Antibody substitutions against a DUF2087 domain-containing protein

Our target is a DUF2087 domain-containing protein from Dermacoccaceae: MTTPLERIVRREPRLATFVHDGRLTRIPRRPAVAAKLYAATAAELTPEVTMSETEINNLLRPIWSDVSTLRRALVDHGHLRRSADGSRYERSDSTGG

Our starting antibody Fv, numbered sequentially along each of VH and VL, is: VH: EVQLLESGGDLIQPGGSLRLSCAASGVTVSDYFMSWVRQAPGKGLEWVSIIYRNGRTYYADSVKGRFTISRDNSKNTLYLQMHSLRAEDTAVYYCARVNIDFTMDVWGKGTTVTVSS VL: DIVMTQSPSFLSASVGDRVTITCRASQGILDFLAWYQQKPGKAPKLLIQAANKLQSGVPSRFSGSGSGTEFTLTISSLQPEDFATYYCQQYDRYPFTFGQGTKVEIK

Every structure and binding outcome here is a computed prediction, and none comes from an experiment.

We begin with VH Y32S, VH N99Q and VL R93N, and predicted affinity falls sharply. In the starting design, our reference, VH Y32 rests against the target's G96, VH N99 grazes G97, and VL R93 sits near the similarly charged R30. The variant has no reliable binding pose, so we cannot trace the damage to any one substitution.

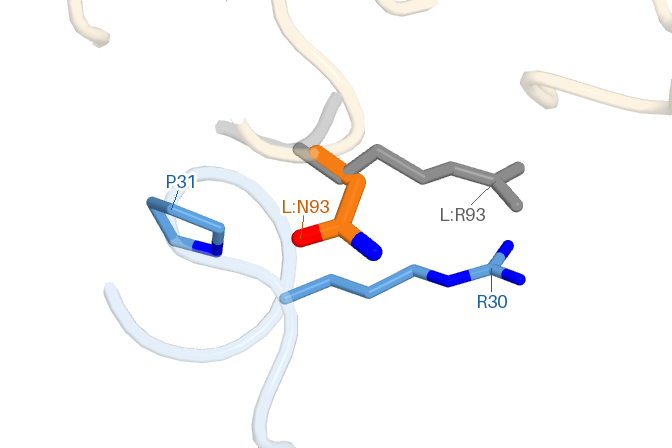
VL R93N beside the target's R30 and P31, with the old side chain gray, the new one orange and target residues blue. Here and below, any dashes link polar atoms that lie close in one sampled model; the discussion ignores those that don't recur across predictions.

Pairing VH Y32N with VH Y52R is predicted to impair binding severely. VH Y32 gives up the ring that lies against the target's G96, and a long positive side chain replaces VH Y52, which brushes P31, D76 and H77. Again the complex is too uncertain to show new contacts.

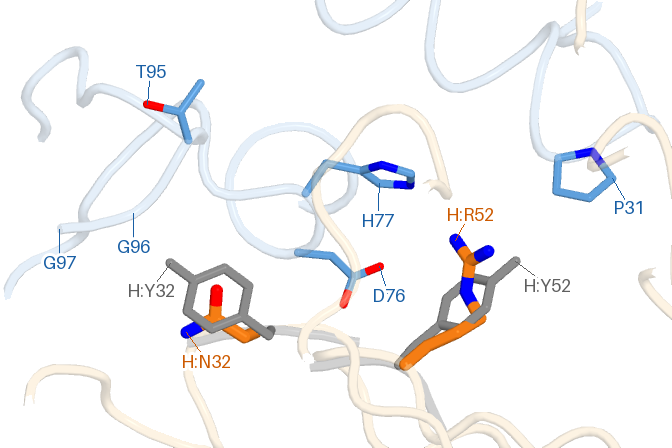
VH Y32N and Y52R with the target's P31, D76, H77 and G96.

With VH I100T, VH F102L and VL R93D, predicted affinity rises. VH residue 100 shifts from the target's H79 and G97 to T95, while the smaller VH L102 keeps P31 and A35 but lets go of H77. VL D93 lies against the target's R30, plausibly relieving the repulsion between two arginines. VH R53 loses a hydrogen bond to the target's D76 backbone, yet this combination becomes the reference.

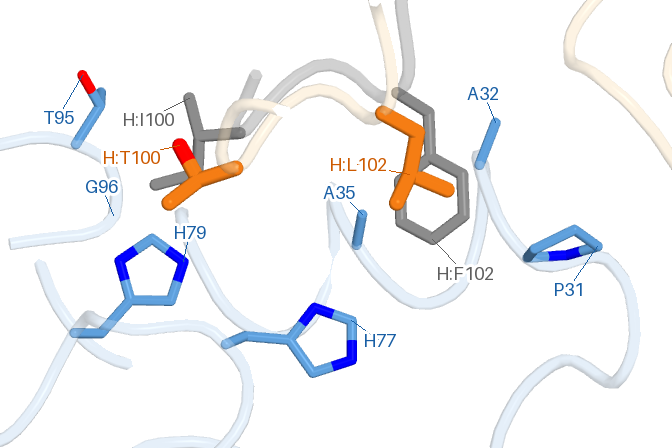
VH I100T and F102L with the target's P31, A35, H77, H79 and T95.

Next come VH Y32P and VL Y91L, which bring a large fall in predicted affinity. The two tyrosines lean on the target's G96 and A32, respectively. Both rings go, and proline also constrains the loop backbone, but without a dependable pose we cannot tell which matters.

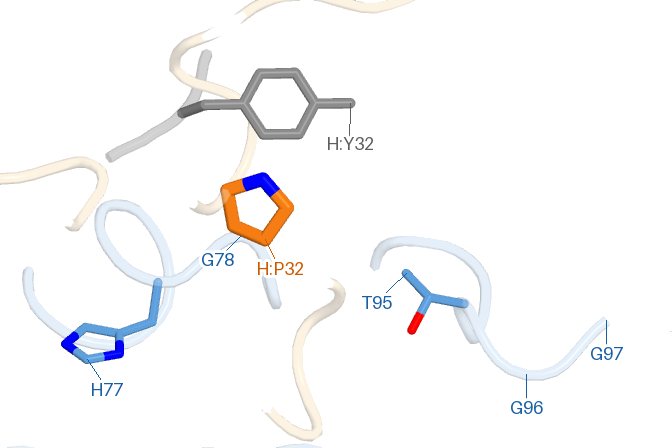
VH Y32P near the target's H77, G78 and G96.

VH Y32L with VH R53T is predicted to impair binding greatly. In the reference, VH Y32 touches the target's G96, while VH R53 lies against D76 and reaches the V75 backbone with a hydrogen bond. Threonine lacks that reach, though the variant settles into no pose that would let us test this explanation.

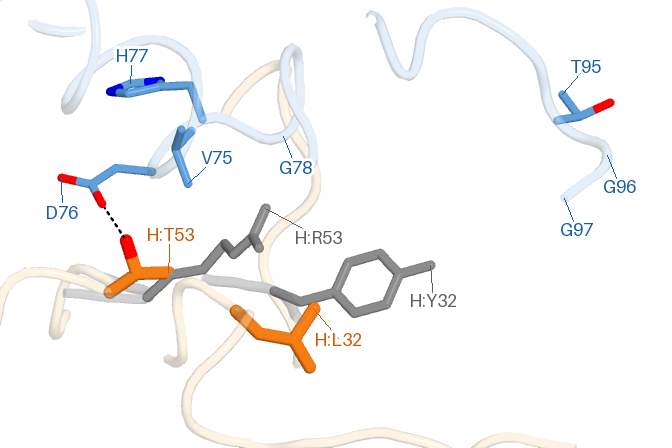
VH Y32L and R53T with the target's V75, D76 and G96.

Now take VH T103V and VL D92G, a pair predicted to improve binding. VH residue 103 has no stable target contact before or after. VL residue 92 surrenders its salt bridge to the target's R30, and the glycine only skims R30, P31 and A32. VH T100 leaves the target's T95, while the VL G28 backbone gains a hydrogen bond to R30, perhaps compensating for the lost bridge. We carry both substitutions forward.

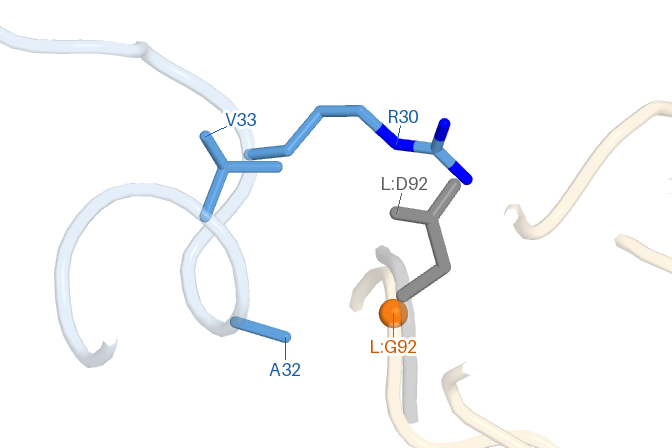
VL D92G beside the target's R30, A32 and V33.

For VH Y32F, VH R53K and VL Y91R, predicted affinity falls steeply. The first two look conservative, although lysine cannot reproduce all of arginine's hydrogen bonding, and VH R53 bonds to the target's V75 backbone. The third puts a charge where VL Y91 grazes the target's A32. VH Y32 has no persistent contact in this reference, and no trustworthy pose emerges to explain the loss.

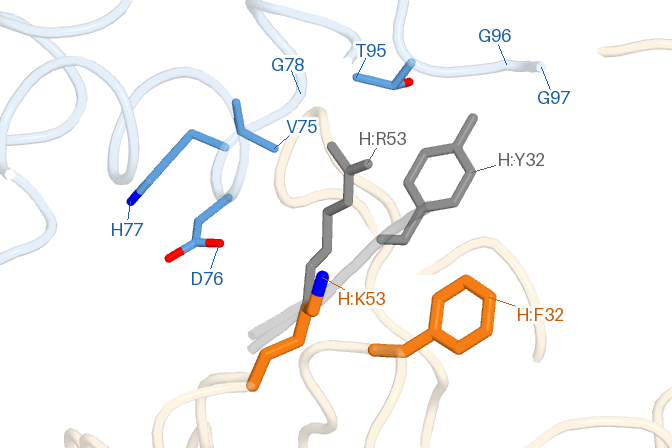
VH Y32F and R53K near the target's V75, D76 and H77.

The variant with VH D31P, VL G28N and VL D31K is predicted to impair binding heavily. VH residue 31 makes no lasting contact either way, and VL N28 keeps the backbone hydrogen bond to the target's R30. VL K31, however, loses the salt bridge to the target's R14, and reversing that charge is a likely cost. Across the interface, VH Y32 gains the target's H77 and G78, but VH F33 and Y52 slip off D76, and VH R53 releases V75.

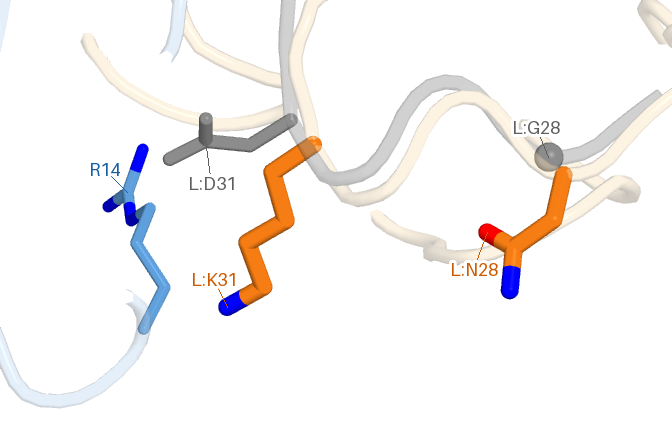
VL G28N and D31K with the target's R14.

When we combine VH V29L and VH D101L, predicted affinity falls. Neither side chain at VH position 29 holds on to the target. VH L101 still touches the target's K36, but a hydrocarbon cannot replace aspartate's salt bridge, which probably accounts for some of the decline. VL F32 also loses contact with the target's R14.

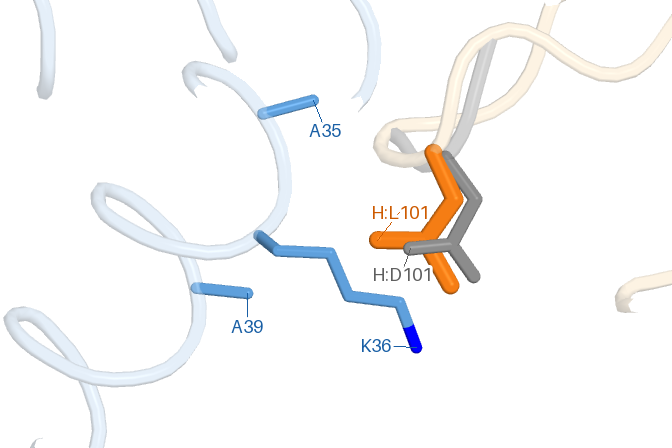
VH D101L beside the target's A35, K36 and A39.

Together, VH F33L and VH N54S are predicted to improve binding. VH L33 keeps the target's H77 while leaving D76, and VH S54 preserves the hydrogen bonding to D76 with less bulk. Their neighbors engage more: VH Y52 meets the target's H77, and VH R53 nestles against V75 and bonds to the L80 backbone. The smaller side chains may let this region settle better, and the variant is our new reference.

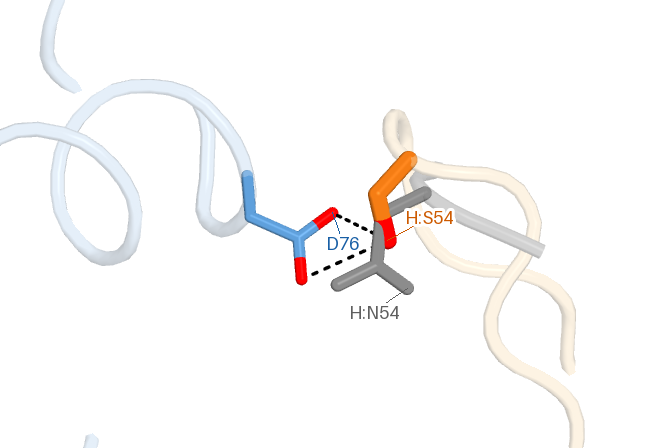
VH N54S beside the target's D76.

Introducing VH D101Y and VH L102Y makes predicted affinity fall a long way, leaving no credible pose. One tyrosine removes the charge that pairs with the target's K36. The other brings a large ring to where leucine fits against the target's P31 and A35. Lost charge pairing and crowding are both plausible causes.

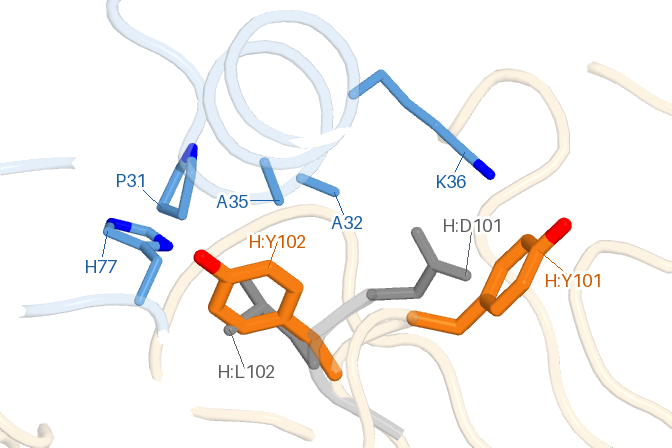
VH D101Y and L102Y laid onto the reference pose, with the target's P31, A35 and K36.

VH T100I and VH L102F restore two starting residues and are predicted to impair binding markedly. VH I100 touches the target's G78 and H79, just as threonine does. VH F102 keeps the target's P31 but trades A35 for A32 and H77, while VH L33 loses H77. The ring may be displacing its neighbor, although we can only judge the two reversions as a pair.

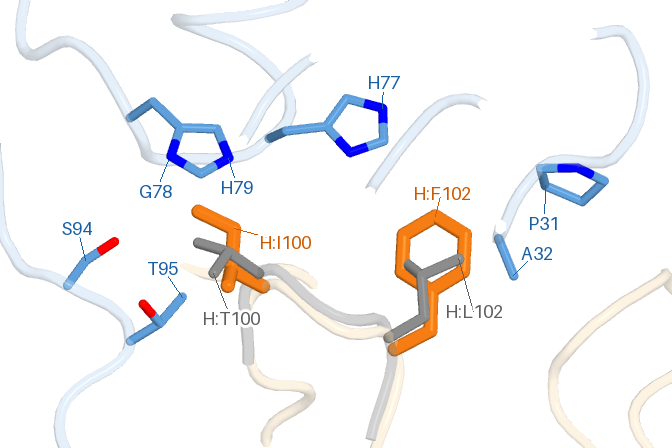
VH T100I and L102F with the target's P31, A32, H77, G78 and H79.

On making VH R53L and VL G92V, we see predicted affinity rise. VH L53 gives up arginine's bonds to the target's V75 and L80 but retains packing and backbone hydrogen bonds with D76. VL V92 presses against the target's R30 and bonds backbone to backbone with A32, a closer fit that may outweigh those losses. VL Q27 gains a hydrogen bond to the target's R30, while VL D93 exchanges the salt bridge it has by now formed there for contact with P31. This becomes the reference.

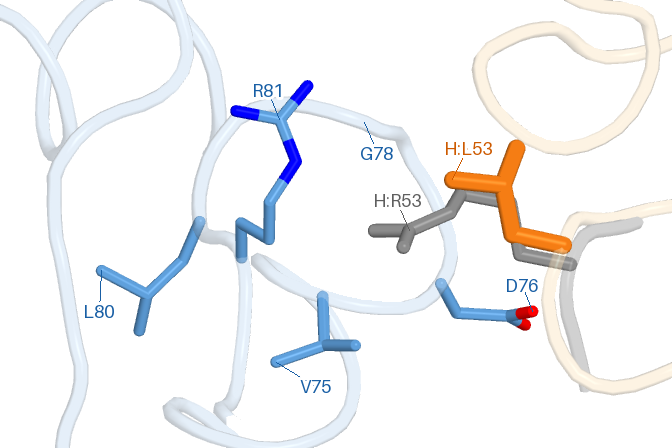
VH R53L with the target's V75, D76 and L80.

A variant carrying VH Y32F, VH L33D and VL L30N is predicted to impair binding drastically. In the reference, these positions touch the target's S94, meet H77, and skim R14 and V33, respectively. Aspartate at VH position 33 would sit near the target's acidic D76 and might be repelled, but no convincing pose is available to check.

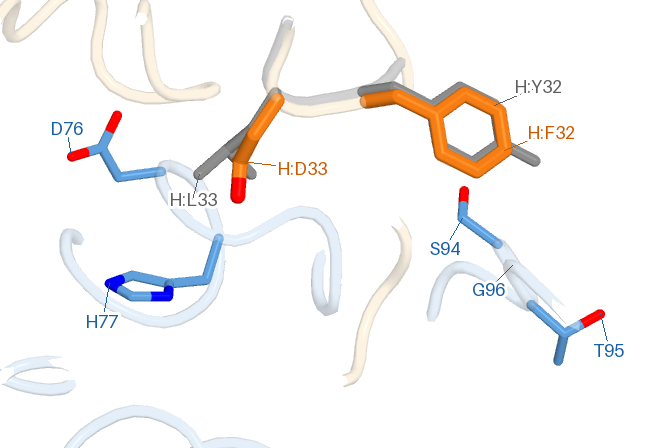
VH Y32F and L33D laid onto the reference pose, with the target's D76, H77 and S94.

With VH L53N and VH R56Y, predicted affinity falls. VH N53 stays against the target's D76 and picks up a hydrogen bond to the V75 backbone, but VH Y56 offers D76 only packing where arginine makes a salt bridge. That missing charge is a reasonable suspect. The target's R30 also switches partners, from VL Q27 back to VL D93.

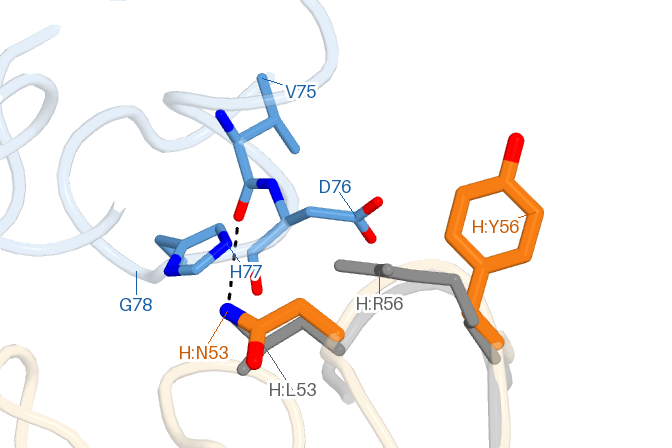
VH L53N and R56Y with the target's V75, D76 and H77.

VH D101Q alongside VL Y91M is predicted to impair binding. VH Q101 hydrogen bonds to the target's K36, apparently a poor exchange for a salt bridge. VL M91, like the tyrosine, makes only glancing contact around the target's A32. Nearby, VL V92 loses its backbone bond to that alanine, so either substitution could contribute.

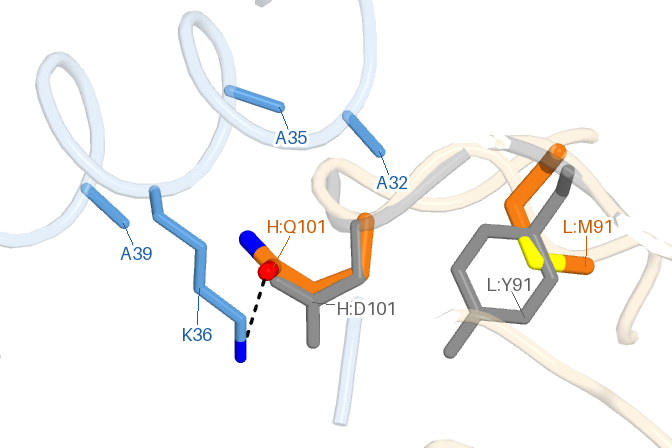
VH D101Q and VL Y91M with the target's A32, A35 and K36.

Under VH L33S and VH L102I, predicted affinity falls substantially. The small, polar VH S33 loses the target's H77 and merely brushes D76. VH I102 touches the target's P31 and A35, as leucine does. This points toward the lost hydrophobic contact at VH position 33, though isoleucine's different branching may also matter.

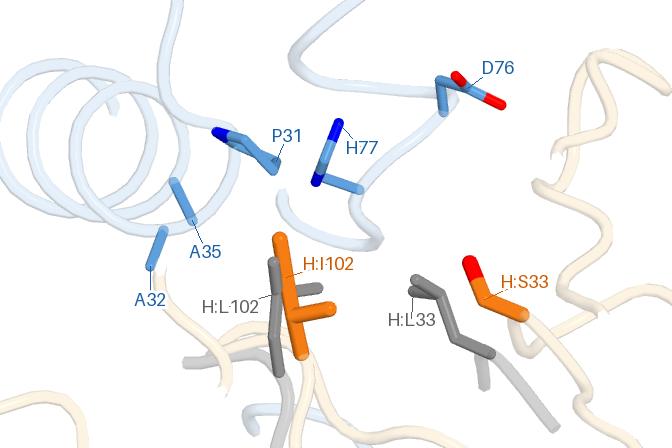
VH L33S and L102I with the target's P31, A35, D76 and H77.

The best design overall is therefore the reference established by VH R53L and VL G92V: VH: EVQLLESGGDLIQPGGSLRLSCAASGVTVSDYLMSWVRQAPGKGLEWVSIIYLSGRTYYADSVKGRFTISRDNSKNTLYLQMHSLRAEDTAVYYCARVNTDLVMDVWGKGTTVTVSS VL: DIVMTQSPSFLSASVGDRVTITCRASQGILDFLAWYQQKPGKAPKLLIQAANKLQSGVPSRFSGSGSGTEFTLTISSLQPEDFATYYCQQYVDYPFTFGQGTKVEIK

Relative to the start, it carries VH F33L, R53L, N54S, I100T, F102L and T103V, plus VL D92V and R93D. It is predicted to bind far better, with a confidently modelled interface.

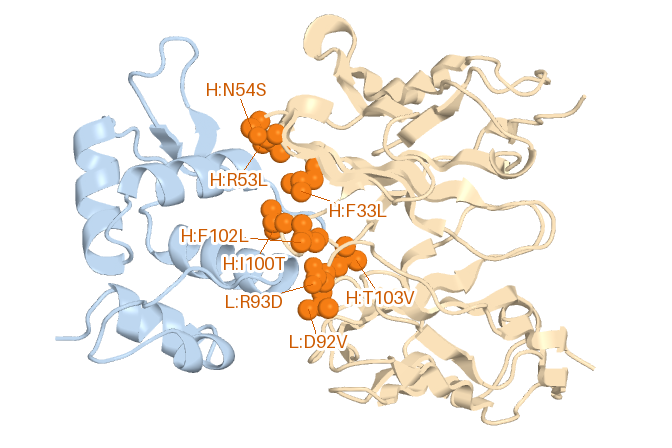
The whole final complex, with the target pale blue, the antibody pale orange and side chains that differ from the start as orange spheres.

So what does this target want? The predictions favor opposite charges at three places: VH D101 for the target's K36, VL D31 for its R14, and VH R56 for its D76. Around that same D76, they favor VH Y52, a leucine at VH position 53 that packs and bonds through its backbone, and a small hydrogen-bonding serine at VH position 54.

For packing, they favor moderate size: VH L33 against the target's H77, VH L102 against P31 and A35, and VH T100 beside H79. VL F32 spans the target's R14, A32, V33 and K36, and VL Y94 meets P31, though neither is varied here. Near the target's R30, the preferred arrangement is hydrogen bonding from VL Q27 and G28, a compact valine at VL position 92, and aspartate at VL position 93.

The predictions argue against removing those three salt bridges, putting a ring at VH position 102, or making VH position 33 small and polar. They also favor leaving VH Y32 and VL Y91 alone, since every variant replacing either fares worse, although their modest contacts do not explain why. Because substitutions always come in groups, each of these preferences remains an inference.